# Substitutions at a nanobody's interface with a YchJ-like protein

The surface in question spans the face of a β-sheet, several helices and a stretch of loops near the N-terminus, mixing hydrophobic and charged side chains. It belongs to a YchJ-like middle NTF2-like domain-containing protein from Desulfovibrio, and the binder is a 124-residue nanobody.

Target sequence: MTMPDTERIESTPELENTAACPCGSGKSYEECCAPYHEEKCWPQDTLTMLRTRYCAYAVGAWDYLEKTAWQSEDEEPVTAEMLKERSEGIDWLGLSILQSGRDEEEGCDYVDYMAAYVVDGVAREIGEHAYFKTVEDKLYYTGGVPLVREPVRREAPKVGRNDPCPCGSGKKYKKCCGKNA

Starting nanobody: QVQLQESGGGLVQAGESLRLSCAASGGTSSIKYMGWFRQAPGKEREFVASINVESGSTYAMDFVKGRFTISRDNSKNTLYLQMNSLKPEDTAVYYCAAIRRGRSYGSGGQLVYWGQGTQVTVSS

Predicted starting complex, target first:
Amino acid sequence: MTMPDTERIESTPELENTAACPCGSGKSYEECCAPYHEEKCWPQDTLTMLRTRYCAYAVGAWDYLEKTAWQSEDEEPVTAEMLKERSEGIDWLGLSILQSGRDEEEGCDYVDYMAAYVVDGVAREIGEHAYFKTVEDKLYYTGGVPLVREPVRREAPKVGRNDPCPCGSGKKYKKCCGKNA
Amino acid sequence: QVQLQESGGGLVQAGESLRLSCAASGGTSSIKYMGWFRQAPGKEREFVASINVESGSTYAMDFVKGRFTISRDNSKNTLYLQMNSLKPEDTAVYYCAAIRRGRSYGSGGQLVYWGQGTQVTVSS
């Protein structure tokens, strides 16, 4: 099995281009994420950046992931080979984009998403409040913080309007989470 | 080439149940997972639940856990989604999906095949 076509691990994988795109857009891979992975275009907004990066993990477009991640000079570089190695044994099940906007505290754009995957036969969710920034007119993924999508279950206690807010803010409930609880 | 055909959608009242089916045919031998996605009007398509075809292990996202149950009849190559305690927020087009391994040398390549979708409408 020494086929030359199969030795090439490129930023544009040789996949069935008519297959539906893993990003969940409803379009084929050829019409959706492949142009980005083939560097024919660059994402112009955070949702496109997120979808094309998720798809890159699913199809193995490791060079695309390296190129779209911001590489700070003060940190160890994230390489395509490292991303490929970290992805060993992971099967991606799907992506759910929850919201996007501007994070005023960080001063950058964000996307909240959840993704489901399997590792070692166990299905898990990962959620991220992902950050993005524009450098020299190109958008980059810059990392993020965990997003946990569990509902807060309280002992259904009726919090008095003047009680301390259960979110831990130190404010009265009526002036914080309890505008009309 | 994998072909998926959903059925079982319809109009139901909040609190009621509905069972979706998905018949799979064609080159199904490479399919590793089957699952359900949904897309509400004006929203992104989102993952709901999946089943590992070989092991039978299932997974459902937290927003439907306890209400939706995915299952599969191996002898009929048919995927099911039992949806209980339906809410208006569950109104969406539901898509059956199959996830296959890509070529072995394209490590990480996993392709998704979609059905055409079946509408579920939950009235209050």

Numbering is sequential along each chain rather than following an antibody scheme. Every structure and outcome here is a computed prediction, untested by experiment. Each trial makes substitutions in the best design so far, called the reference, and is compared with it.

## Y33T and Y105H

What happens when tyrosines in CDR1 and CDR3 become threonine and histidine? The variant ranks worse, so the starting design remains the reference. Neither has a reliable placement on the target, which leaves no contacts to explain the difference.

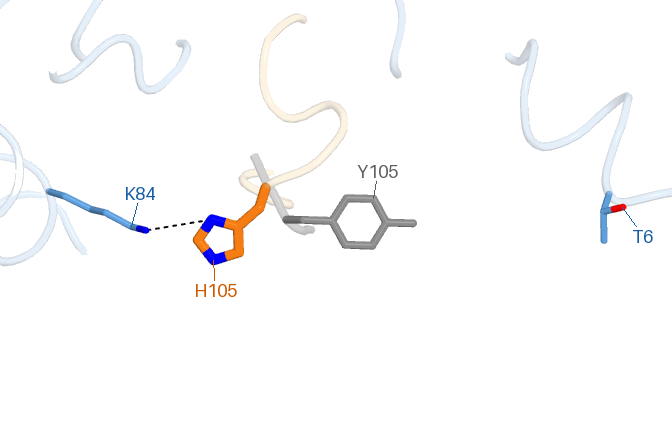
Y105H near target T6 and K84, with the old side chain in gray, the new one in orange and target residues in blue. Dashes in these pictures mark polar contacts in a single prediction; a bond that most other predictions lack is treated as absent in the text.

## Y59A, G109R and Y113F

How does Y59A in CDR2 fare alongside G109R and Y113F in CDR3? It ranks worse and is dropped. These substitutions remove a ring, add a charge and delete a hydroxyl, but with the binding geometry still uncertain, the cause is unknown.

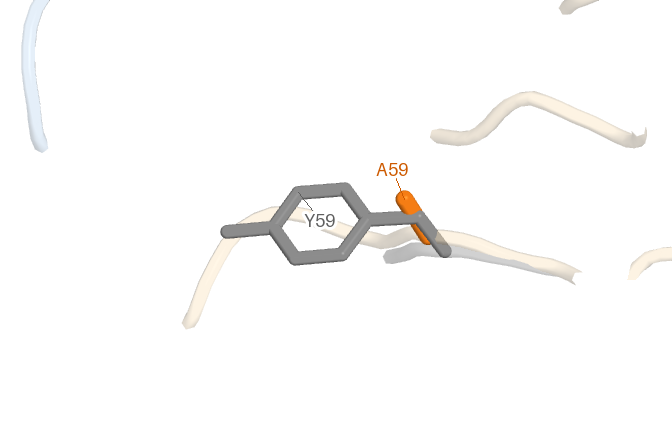
Y59A in close-up, with no target residue near enough to draw.

## S107D and V112M

What do an aspartate and a methionine do in CDR3? The pair ranks better and becomes the reference. The nanobody now settles into a defined position, with its M112 against target A20 and P22 and a backbone hydrogen bond to A20. A flexible, nonpolar side chain plausibly suits this loop, though binder D107 could contribute despite having no consistent contact.

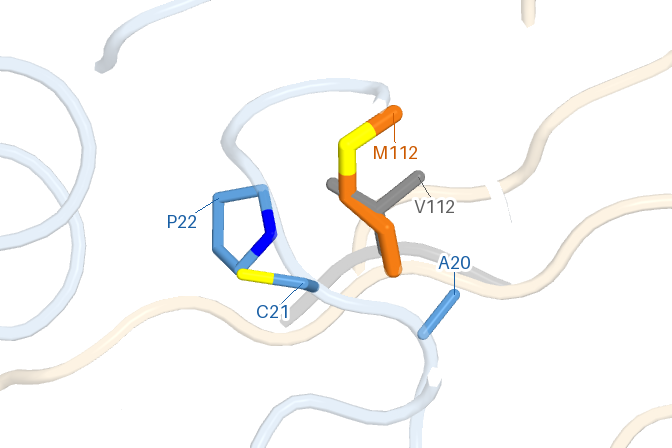
V112M beside target A20, C21 and P22.

## E54S, R100Y and L111Y

Does a serine in CDR2, with two tyrosines in CDR3, change the ranking? The variant ranks better, and all three substitutions carry forward.

Local contacts do not explain it: none of the new residues holds steadily to the target, and binder position 111 loses its contact with target A19. Elsewhere, binder Q1 gains a hydrogen bond to target T18 and binder R101 to the target's I90 backbone, while binder Y105 leaves target H37.

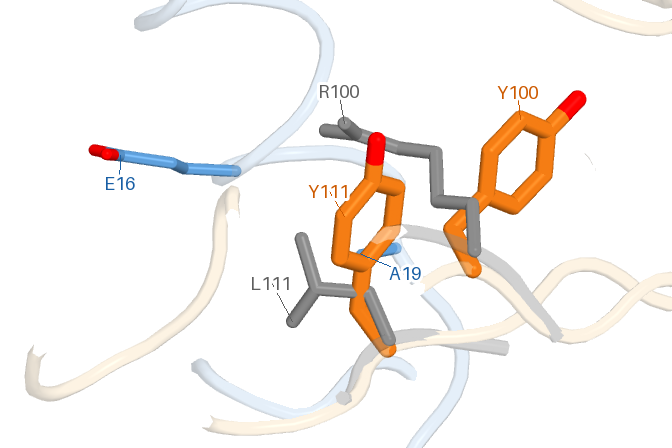
L111Y and R100Y with target E16 and A19.

## Y33F and G109A

Does it matter if CDR1 loses a hydroxyl and CDR3 gains a methyl? The pair is predicted to weaken binding and is set aside.

Binder F33 still lies against target D91, L93 and V118, but cannot make tyrosine's hydrogen bond to D91. Binder A109 loses glycine's faint contact with target A58 and V59, and the hydrogen bond from binder E46 to target S96 also goes. The missing hydroxyl is a plausible cause, though it is not tested alone.

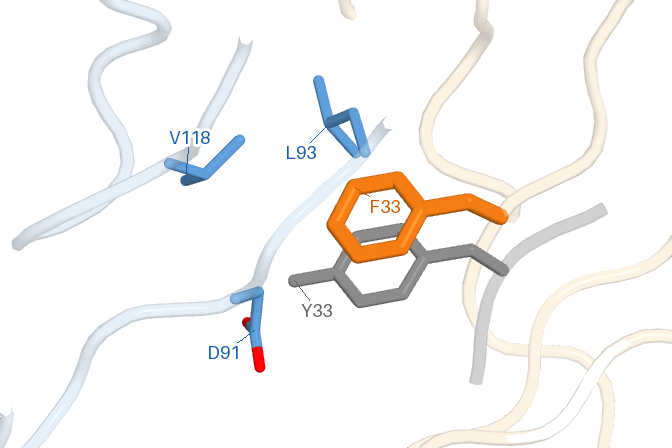
Y33F against target D91, L93 and V118.

## S29K, Y105F and Y113F

What comes of a lysine in CDR1 and two phenylalanines in CDR3? The variant ranks far worse, and the reference stands.

In the reference, binder Y105 rests on target Y29, V59 and A61, binder Y113 rests on target L15, T18 and A19, and binder S29 has no stable contact. The variant cannot be placed reliably. Phenylalanine keeps the rings those contacts use, so they offer no clear explanation.

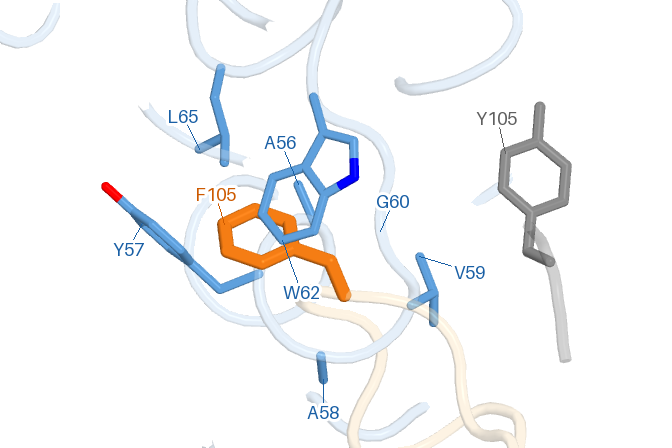
Y105F with nearby target residues, including A58, V59 and W62.

## G102A, Y105R and G108R

How does CDR3 respond to an alanine and two arginines? This design ranks far better and takes over as the reference.

Binder R105 trades tyrosine's hydrophobic contacts for a salt bridge with target E38. Where the glycines had no steady partners, binder A102 now sits on target L15, and binder R108 lies against target T12 and hydrogen bonds to it. Binder R103 also forms backbone hydrogen bonds with target P13 and L15, although contacts with target T18, A19 and A20 are lost elsewhere. Replacing glycines may steady the loop, but the three substitutions share the credit.

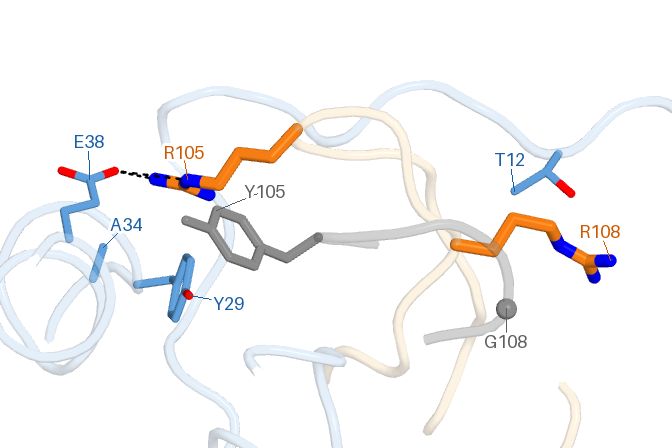
Y105R and G108R with target T12, Y29, A34 and E38.

## R101W and M112V

What if CDR3 takes a tryptophan and returns to its original valine? The pair is predicted to strengthen binding, and both substitutions are kept.

Binder R101 had a salt bridge with target D91 and a hydrogen bond to the I90 backbone, whereas W101 only grazes target T12, P13 and D91. Binder V112 covers target P22 as methionine did. Binder R103 gains a hydrogen bond to the target's I9 backbone, so the benefit may be indirect.

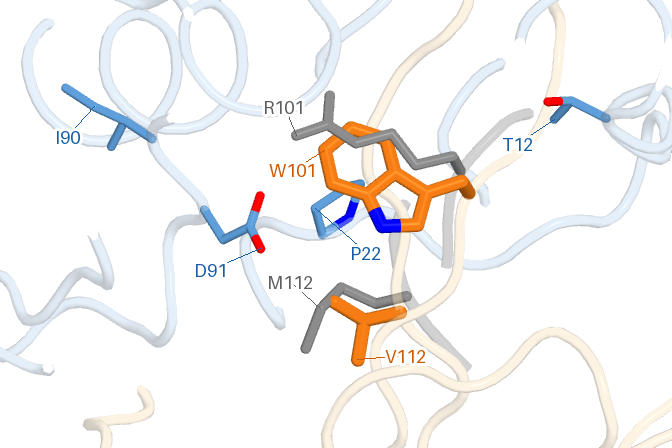
R101W and M112V with target T12, P22, I90 and D91.

## Y33R, R105L and G106K

Where does an arginine in CDR1 lead, together with leucine and lysine in CDR3? The result ranks far worse and is discarded.

No dependable arrangement of the complex remains. Binder R33 might pair with target D91, but lacks the ring that covered L93 and V118. Leucine at binder position 105 cannot form the salt bridge to target E38, and lysine adds bulk where binder G106 skimmed target I9. Any of these could contribute.

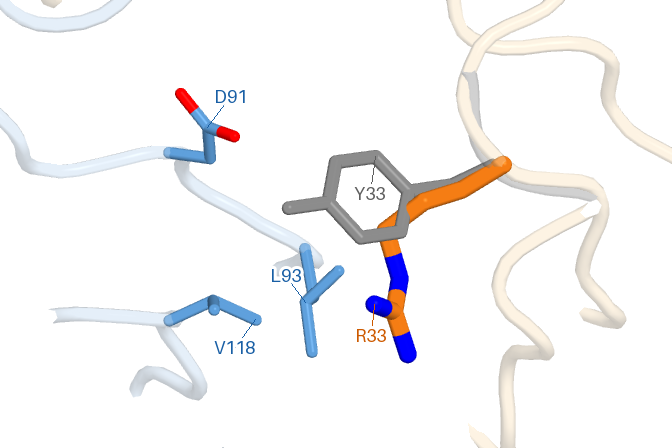
Y33R beside target D91, L93 and V118.

## Y100R and R108G

What follows when these CDR3 positions revert to their starting residues? The variant ranks far worse, leaving the reference in place.

Binder Y100 only brushed target L15 and A19, while binder R108 lay on target R8 and T12 and hydrogen bonded to T12. The variant's placement is uncertain. Earlier designs docked with both R100 and G108, so the loop may have come to depend on their replacements.

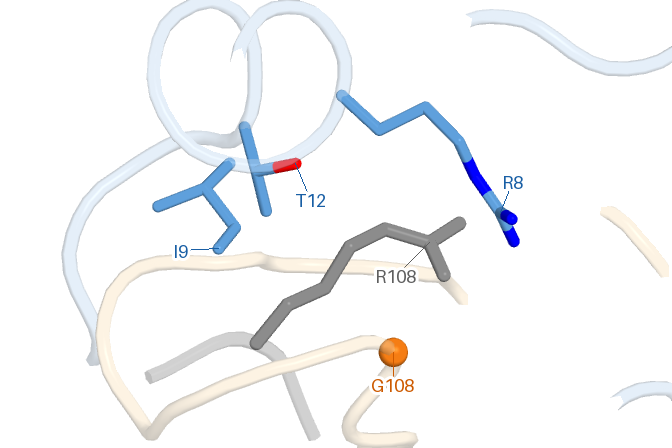
R108G near target R8, I9 and T12.

## A102M, S104Y and G109Y

What is the effect of three larger side chains in CDR3? They rank far worse and are not kept.

Binder A102 and S104 both sat against target L15, with binder G109 just reaching target A58 and V59. The variant finds no convincing fit, perhaps because these spots leave too little room for methionine or tyrosine.

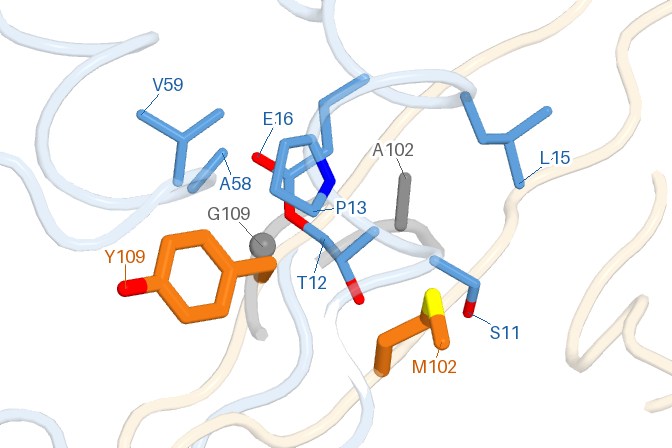
G109Y and A102M among target residues including T12, L15, A58 and V59.

## Y33H and A102K

How do histidine in CDR1 and lysine in CDR3 compare with the reference? They are predicted to weaken binding greatly, so the reference holds.

The complex again loses its defined geometry. Histidine is shorter and more polar than binder Y33, and may not both reach target D91 and cover L93 and V118. Binder K102 puts a long, charged side chain where a methyl met hydrophobic target L15, a likely mismatch.

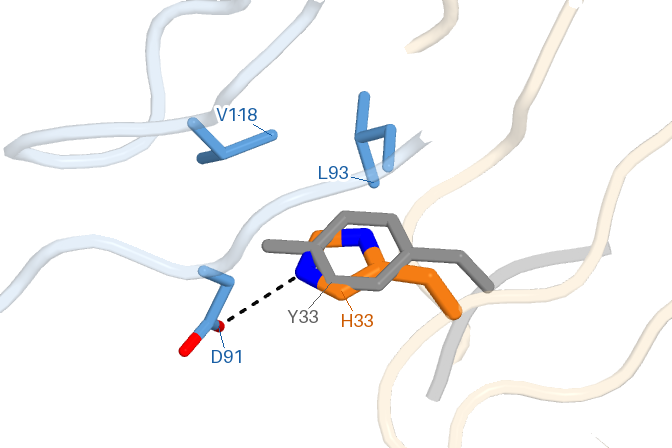
Y33H next to target D91, L93 and V118.

## R105N and G106R

What happens when the arginine moves one place along CDR3? The variant ranks far worse and is dropped.

Binder N105 has no lasting contact, and binder R106 only skims target Y29 and E38, so the salt bridge is not replaced. Binder R103 also loses its hydrogen bond to target I9, and binder Q110 its packing on target W92. The position of the charge appears to matter.

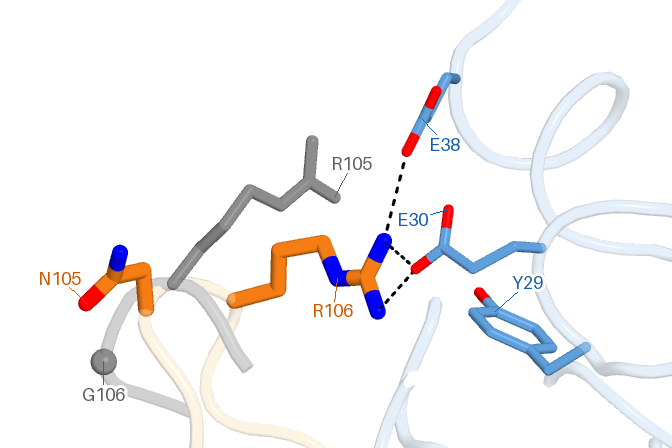
G106R and R105N with target Y29, E30 and E38.

## G109V and Y111L

How do valine and leucine fare in CDR3? They rank far worse, and neither carries forward.

Binder V109 gains packing on target V59. Binder L111 keeps target L15 and P22, but loses tyrosine's reach to Y29 and V59. Binder R105's salt bridge to target E38 and binder R108's hydrogen bond to target T12 both vanish, despite a new salt bridge between binder D107 and target K84. This suggests a disturbed loop.

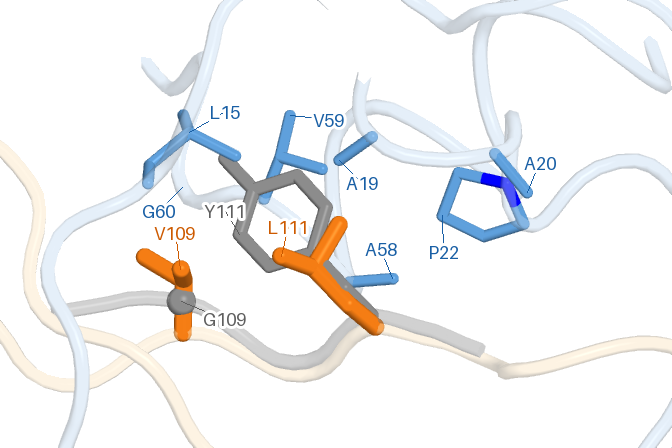
G109V and Y111L with target residues including L15, P22, A58 and V59.

## R108T and Y111K

What do threonine and lysine bring to CDR3? The pair ranks far worse, and the reference is unchanged.

Binder T108 loses arginine's hold on target R8 and T12. Binder K111 abandons the patch of target L15, P22, Y29 and V59, only glancing off E16 and A19. The nanobody shifts, gaining contacts at target A20 but losing others at G24 and I97. A charged side chain probably suits that hydrophobic patch poorly.

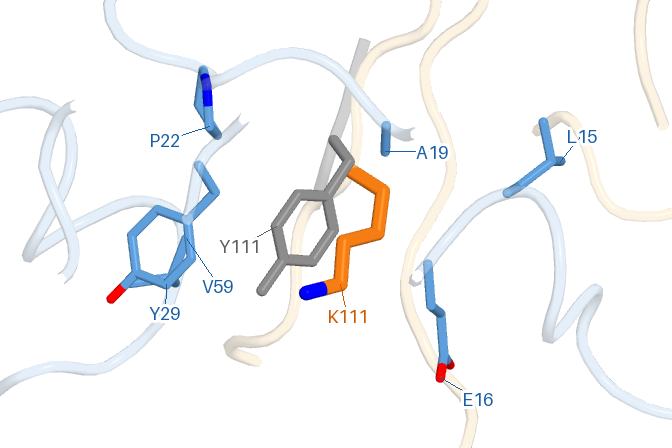
Y111K with target residues including L15, P22, Y29 and V59.

## What this target wants from a binder

The best design is the reference made by R101W and M112V. It ranks far better than the start, has a confidently predicted interface, and carries E54S, R100Y, R101W, G102A, Y105R, S107D, G108R and L111Y.

Final nanobody: QVQLQESGGGLVQAGESLRLSCAASGGTSSIKYMGWFRQAPGKEREFVASINVSSGSTYAMDFVKGRFTISRDNSKNTLYLQMNSLKPEDTAVYYCAAIYWARSRGDRGQYVYWGQGTQVTVSS

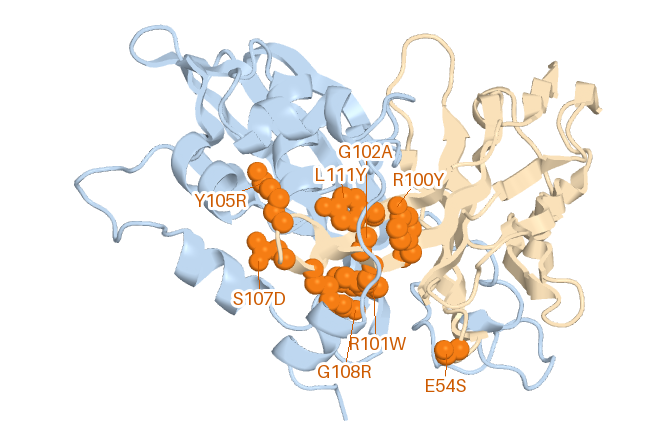
The whole final complex, with the target in pale blue, the binder in pale orange and side chains that differ from the start as orange spheres.

On the target's sheet, the predictions favor tyrosine at binder position 33, with a ring for L93 and V118 and a hydroxyl for D91. Nearby, binder K32 pairs with target D91, binder F47 covers target L93 and A116, and binder Y59 hydrogen bonds to target E125. In the framework, binder E44 forms a salt bridge with target R51.

In CDR3, they favor arginine at 105 for target E38, and at 108 for target T12 despite the like charge of target R8. Binder R103 grips the target's N-terminal backbone and pairs with E14. The hydrophobic patch around target L15 and P22 suits small residues at binder positions 102 and 104, tyrosine at 111 and valine or methionine at 112.

Since substitutions always come in groups, each preference is an inference. With that caveat, the predictions favor keeping the binder's glycines at 106 and 109, and avoiding bulk at 102 and 104, charge at 111, and replacement of Y33, R105 or R108.